# Reshaping a nanobody against a Sphingopyxis DUF4180 protein

A tryptophan on one of the target's helices gives this site its character, with mostly polar helix and loop residues around it. The target is a DUF4180 domain-containing protein from Sphingopyxis, possibly just one domain of it, and the binder is a 124-residue nanobody. All the structures and binding outcomes here are computed rather than measured.

Target sequence: MTPSHSYHLMDTDGPILAREGDTNDFLSAAWENSATWLAVPRERLAADFFHLPTGLLGAVAQKFQNYNVGLAILGDIEGEKAASKAFRDFVYETNQRRALWFVANETAFREKLDAQN

Starting nanobody: EVQLVESGGGLVQPGGSLRLSCAASGRSDTPASMGWYRQAPGKGRELVAGIKVASGITGYADSVKGRFTISRDNAKNTLYLQMNSLRPEDTAVYYCAFTYELPGTSRPRYETYWGQGTLVTVSS

In silico complex, binder last:
């Protein structure tokens, strides 16, 4: 029997995830809310997160996997996708999986999460 | 009123083992999740290991994976952390935390209670 998924939505205002170490507070928020997914508005993420060569996205994603928390990034990323084929391809591939999603908003996220159940 | 009491900390040599315990009093219901956090001097608090009670799903910091094991006693609302192959960098105050679902809402809400901490020192 697969457990039901729950999520916690981070506030749009608050400290920015700019370095790998900043991830700890986000993971704590997920666990303190007994969440299997953390929904993070893009406003909480530094621009480097969306620039694949910095490695920040990969490092953050690996931490979330280690703590068994799914990560959903909420917001418009059309500019970033237009600027980088690698990022566009990454977003397409990761959205087909069950660990890291880029979605437009909370409504889209909830629909995608519900479709997985 | 929930009170969490940690025990099992102490001084241990590198390579040694310790087992931390955390017992809850003041509530008889089962928490939704439980976790061990640590804070070394001058550092932020880090989630070391967590367990979601209903599913049994666990999560670990990368630095402790394979060395630490979180577990619980279903009957007694007691949380454990088995710490093996201890290293000097594991030196910290360790805190347990229990997270409970708040009653009577259509959307789940949670409240977390913290223990006072137990010191673990790993030194030759």
């Amino acid at each position: 029997m697969t457990p039901s998924h729950s999520y916690h939505l981070m506030d749009t205002d608050g400290p920015i995830l700019a370095r790998e170490g900043d991830t700890n507070d986000f993971l704590s928020a997920a666990w303190e809310n007994s969440a299997t997914w953390l929904a993070v508005p893009r406003e909480r993420l530094a621009a480097d997160f969306f620039h694949l060569p910095t490695g920040l996205l990969g490092a953050v994603a690996q931490k979330f996997q280690n703590y068994n928390v799914g990560l959903a990034i909420l917001g418009d990323i059309e500019g970033e996708k237009a600027a980088s084929k690698a990022f566009r391809d990454f977003v397409y591939e990761t959205n087909q999986r069950r660990a890291l999603w880029f979605v437009a908003n909370e409504t889209a996220f909830r629909e995608k999460l519900d479709a997985q159940n | 009123e929930v009170q969490l009491v940690e025990s099992g900390g102490g001084l241990v040599q590198p390579g040694g083992s310790l087992r931390l315990s955390c017992a809850a009093s003041g509530r008889s219901d089962t928490p939704a999740s439980m976790g061990w956090y640590r804070q070394a001097p001058g550092k932020g608090r880090e989630l070391v290991a967590g367990i979601k009670v209903a599913s049994g799903i666990t999560g670990y910091a990368d630095s402790v994976k394979g060395r630490f094991t979180i577990s619980r006693d279903n009957a007694k609302n007691t949380l454990y952390l088995q710490m093996n192959s201890l290293r000097p960098e594991d030196t910290a105050v360790y805190y347990c935390a229990f997270t409970y679902e708040l009653p009577g809402t259509s959307r789940p809400r949670y409240e977390t209670y913290w223990g006072q901490g137990t010191l673990v020192t790993v030194s030759s």

Numbering is sequential along each chain and follows no antibody scheme. That tryptophan is target W31. At the start, binder L47 in the framework and K52 in CDR2 lie against it, and S33 in CDR1 hydrogen-bonds to its backbone. The binder's CDR3 covers target E32, N33 and S34, while binder T58, Y60 and D62 hydrogen-bond along target N66 to N68. Every swap is made in the nanobody, on the best design so far, which I call the incumbent.

## T99Y/T112S

With T99Y/T112S in place, predicted binding is weaker than for the starting design, which stays the incumbent. Both CDR3 threonines meet target E32, T99 by packing and T112 through a hydrogen bond to its backbone. The variant cannot be placed confidently on the target. A tyrosine may be too large here, but the swaps come together and neither can be blamed alone.

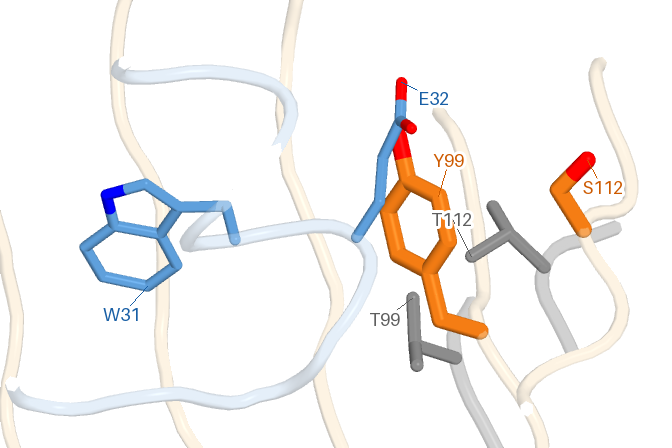
T99Y/T112S near target W31 and E32, with old side chains in gray, new ones in orange and target residues in blue. These views use one predicted model apiece and draw its polar contacts as dashes; the text counts only contacts that most of the models share.

## I57T

With I57T, modelled binding comes out weaker than the incumbent's. This CDR2 side chain rests against target N68 both before and after, so the contacts do not explain the loss. Threonine is smaller and more polar, and I suspect it buries less nonpolar surface.

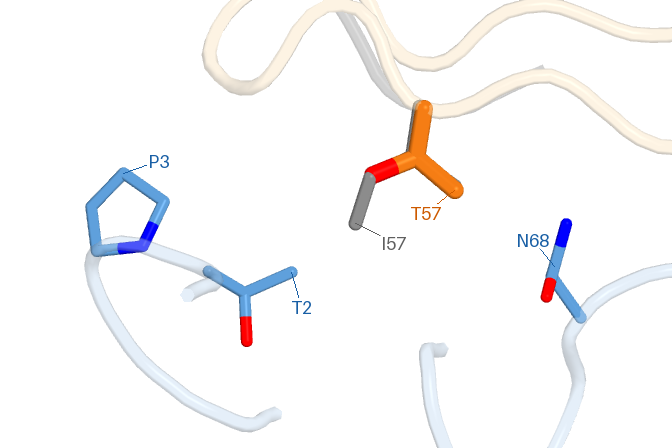
I57T with target T2, P3 and N68.

## G50S

G50S is predicted to be much looser than the incumbent. Binder G50, in CDR2, only grazes target W31, and the serine variant has no reliable bound arrangement. The likely reading is that the missing side chain leaves room for the indole, and even serine crowds it.

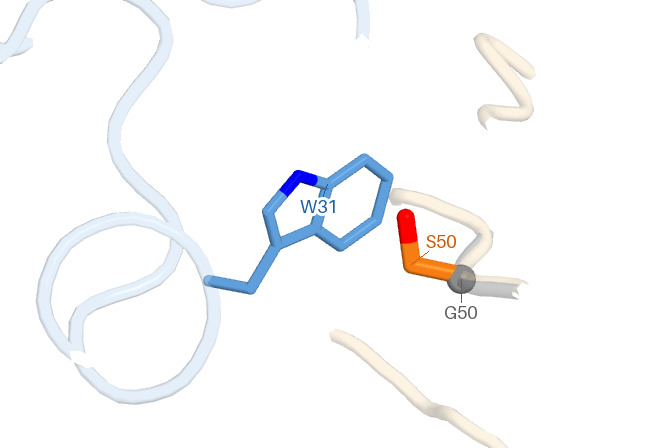
G50S laid onto the earlier design's pose, beside target W31.

## Y110W

Variant Y110W behaves in the calculation as a compromised binder. The CDR3 tyrosine lies across target N33 and S34, whereas with tryptophan the docking becomes uncertain. Aromatic character alone is apparently not enough, and the larger ring may fit this surface poorly.

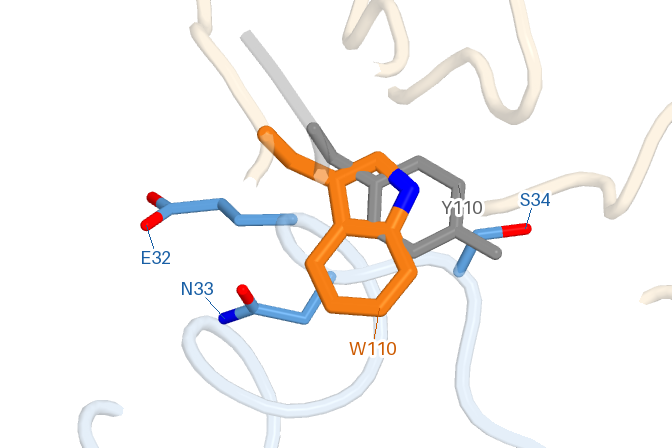
Y110W with target E32, N33 and S34.

## A54E/T99S

For A54E/T99S, the prediction is improved binding, and this variant becomes the incumbent. In CDR2, A54 has no steady partner, and E54 merely brushes target M1. In CDR3, S99 keeps the threonine's packing against target E32 and adds a hydrogen bond to its backbone, while binder T112 gives up its own bond to that backbone. Losing a methyl group may let the hydroxyl settle closer, though the gain belongs to the pair of swaps.

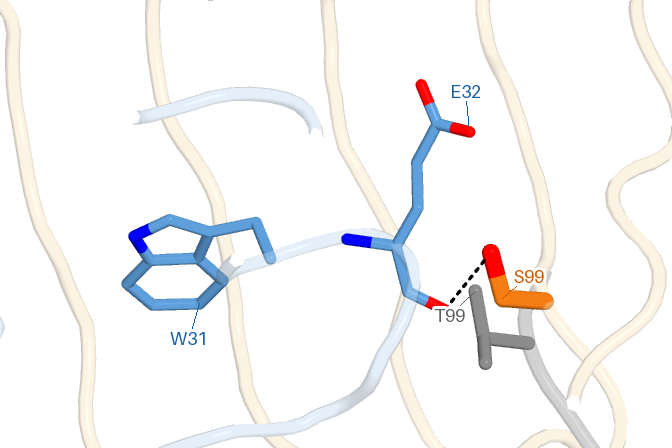
T99S with target W31 and E32.

## T112K

With T112K in place, computed binding is far weaker than for the incumbent. T112 now only skims target E32, and the lysine both packs against it and forms a salt bridge. That looks attractive, but binder S99 stops packing on the same glutamate. An exposed ion pair often gains little once water is stripped from the charges, and this one may not pay for disturbing the neighbouring fit.

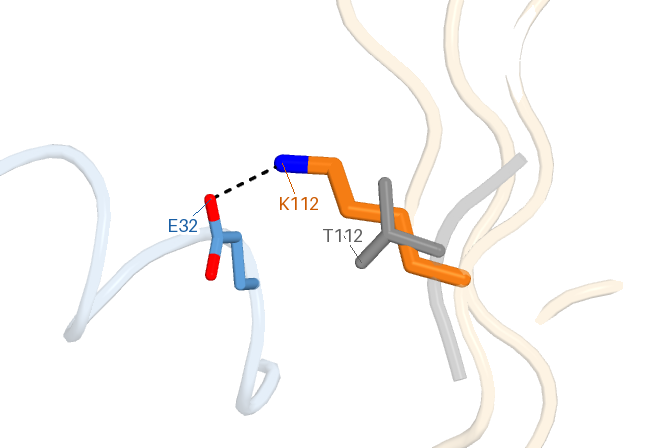
T112K beside target E32.

## I57R/Y110I

With I57R/Y110I, predicted binding comes out far below the incumbent's. Binder I57 lightly touches target P3, W31 and N68, and Y110 covers target N33 and S34. The variant has no dependable pose to inspect. A long, charged side chain at 57 and the loss of the flat ring at 110 are both plausible causes.

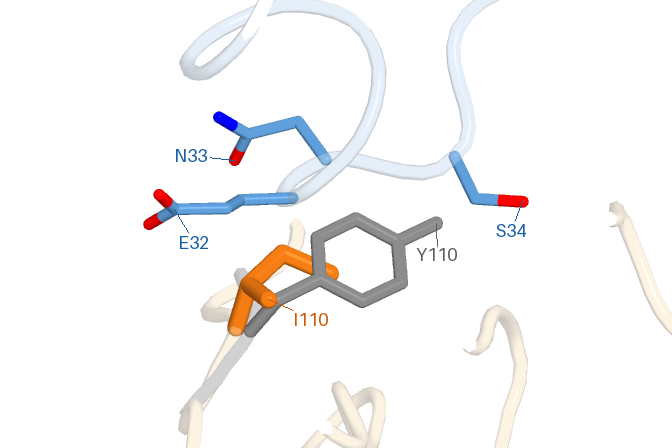
Y110I laid onto the earlier design's pose, with target E32, N33 and S34.

## E54R/S99A

E54R/S99A is predicted to be looser than the incumbent. R54 loses the glutamate's faint contact with target M1. A99 has no hydroxyl to bond to the backbone of target E32 and scarcely reaches that residue. Binder T112 recovers its bond to that backbone, while binder D62 stops packing against target N66. The serine's lost contacts are the more obvious suspect, but this variant does not isolate them.

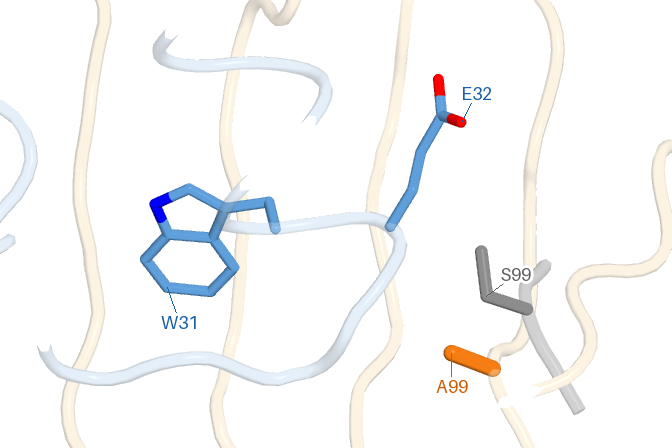
S99A with target W31 and E32.

## K52N

Variant K52N behaves in the model as an improved binder and takes over as incumbent. The CDR2 lysine lies along target W31, S34 and A35 and hydrogen-bonds to the A35 backbone. Asparagine keeps the W31 contact and bonds instead to the backbone and side chain of target S34. Elsewhere, the backbone of binder A32 gains a bond to S34, and binder K65 packs against target N66. A short, neutral amide probably suits this loop because it can both donate and accept hydrogen bonds without burying a charge.

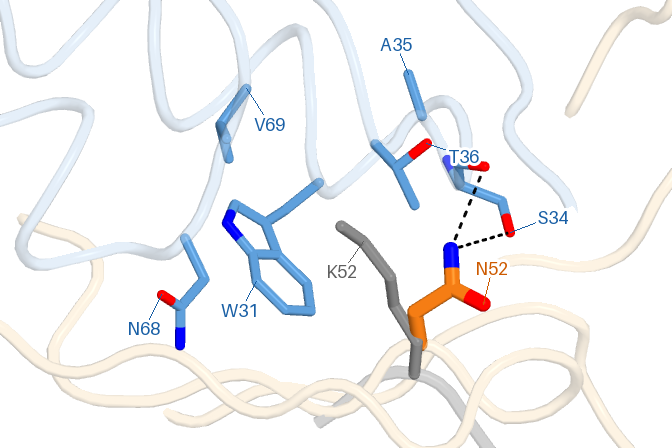
K52N with target W31, S34, A35, T36, N68 and V69.

## I57T/Y110N

For I57T/Y110N, the predicted binding is greatly weakened. Binder position 57 trades packing on target T36 for packing on N68. N110 still lies against target N33 and makes hydrogen bonds along E32, N33 and S34, while binder N52 loses its bond to the S34 side chain. The new polar contacts evidently do not make up for what is removed. I57T was already unfavourable on the starting design, so I cannot pin this on position 110 alone.

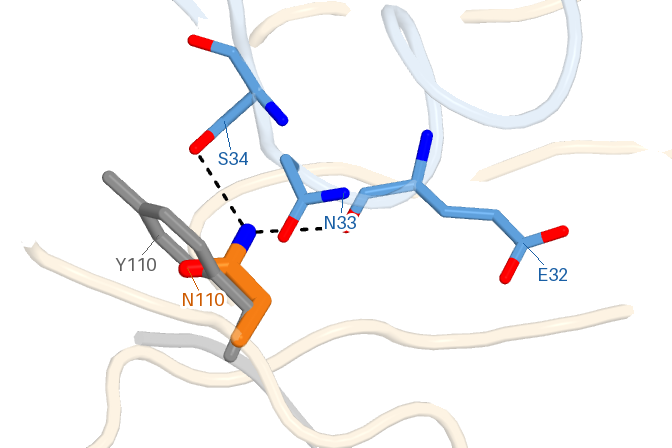
Y110N with target E32, N33 and S34.

## S55G

With S55G in place, modelled binding is far weaker than for the incumbent. This CDR2 serine only brushes target S4 and T36, and glycine retains just the S4 contact. Further off, binder N52 loses its bond to the target S34 side chain, and binder S99 no longer packs on target E32. The direct contacts seem too slight for such a drop, so perhaps glycine makes the loop too flexible.

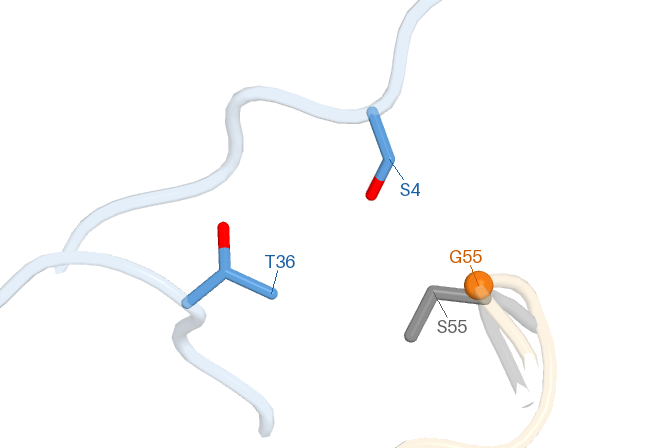
S55G with target S4 and T36.

## E54K

With E54K, predicted binding comes out about equal to the incumbent's, and E54 is kept. Either side chain just grazes target S4, so charge here seems to matter little in this design. The bond from binder N52 to the target S34 side chain disappears again, now at no evident cost, which argues against blaming it for the previous losses.

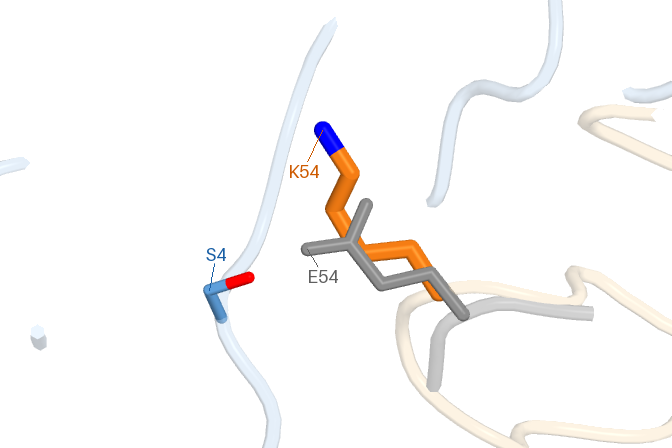
E54K beside target S4.

## E101R

E101R is predicted to be tighter than the incumbent and replaces it. Neither side chain at this CDR3 position makes steady contact with the target. The changes appear elsewhere: framework Y37 packs against target S28, and binder E54 hydrogen-bonds to target S34. The effect is presumably indirect, through loop shape or longer-range electrostatics, and the contacts cannot tell us which.

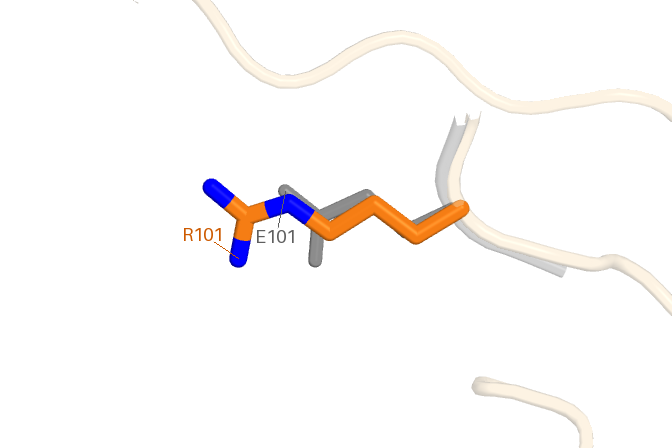
E101R, with no target residue close enough to be drawn.

## S55Q

Variant S55Q behaves computationally as a compromised binder. The serine lightly touches target P3, S4 and T36, while glutamine bonds to the S4 backbone and packs on T36. Meanwhile, framework K65 loses its bond to the backbone of target N66, so the longer side chain may shift the nanobody's seating. Since glycine also fares badly, serine may offer a useful balance of small size and backbone restraint.

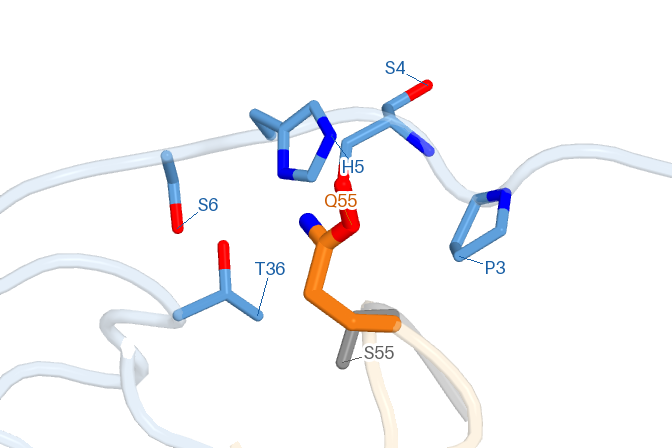
S55Q with target P3, S4, H5, S6 and T36.

## Y110Q

For Y110Q, the calculation gives greatly weakened binding. Glutamine keeps the packing on target N33 and bonds to its backbone and to target S34, and binder T112 gains a bond to target E32. But the tyrosine's packing on S34 is gone, as are the contacts of binder Y37 with target S28 and binder E54 with S34. Taken with the other swaps at 110, this suggests that the size and flat face of tyrosine matter more than added hydrogen bonds.

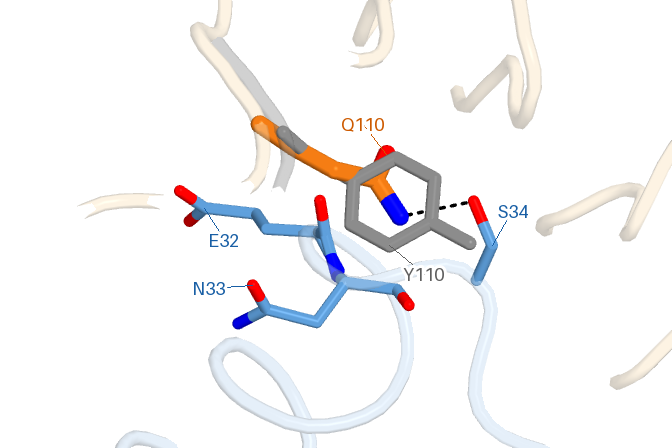
Y110Q with target E32, N33 and S34.

## The resulting design: K52N/A54E/T99S/E101R

The best design overall carries K52N/A54E/T99S/E101R. It is predicted to bind far better than the start, and its interface is modelled with confidence.

Final nanobody: EVQLVESGGGLVQPGGSLRLSCAASGRSDTPASMGWYRQAPGKGRELVAGINVESGITGYADSVKGRFTISRDNAKNTLYLQMNSLRPEDTAVYYCAFSYRLPGTSRPRYETYWGQGTLVTVSS

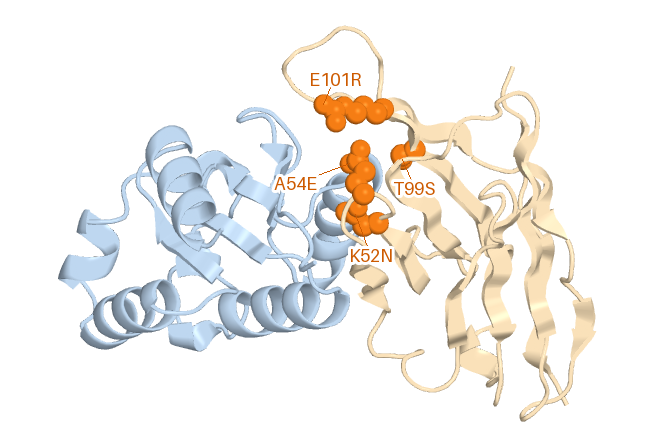
The whole final complex, with the target in pale blue, the binder in pale orange and side chains that differ from the start as orange spheres.

## What this target wants

The predictions favor a close fit around target W31, with binder L47 and N52 against it, binder S33 bonded to its backbone and glycine at 50. Target S34 suits a short, neutral amide at binder 52, and target N33 and S34 prefer tyrosine at 110 over every alternative tried. Beside target E32, they favor small hydroxyl side chains, serine at 99 and threonine at 112, although the serine arrived together with E54.

Toward the edge, the models prefer serine at binder 55 and isoleucine at 57, which finishes against target P3 and T36. Position 54 tolerated either charge where tested alone, and arginine beats glutamate at 101 without steadily touching the target. Binder L47, T58, A61, D62 and K65 hold target N66 to N68, and Y37 meets target S28, but none of these was varied.

The predictions argue against adding bulk at 50, putting lysine at 112, shrinking or lengthening 55, making 57 polar and replacing the ring at 110. Above all, they caution against judging a swap by its new hydrogen bonds or salt bridges, which here repeatedly accompany weaker predicted binding when existing contacts are lost.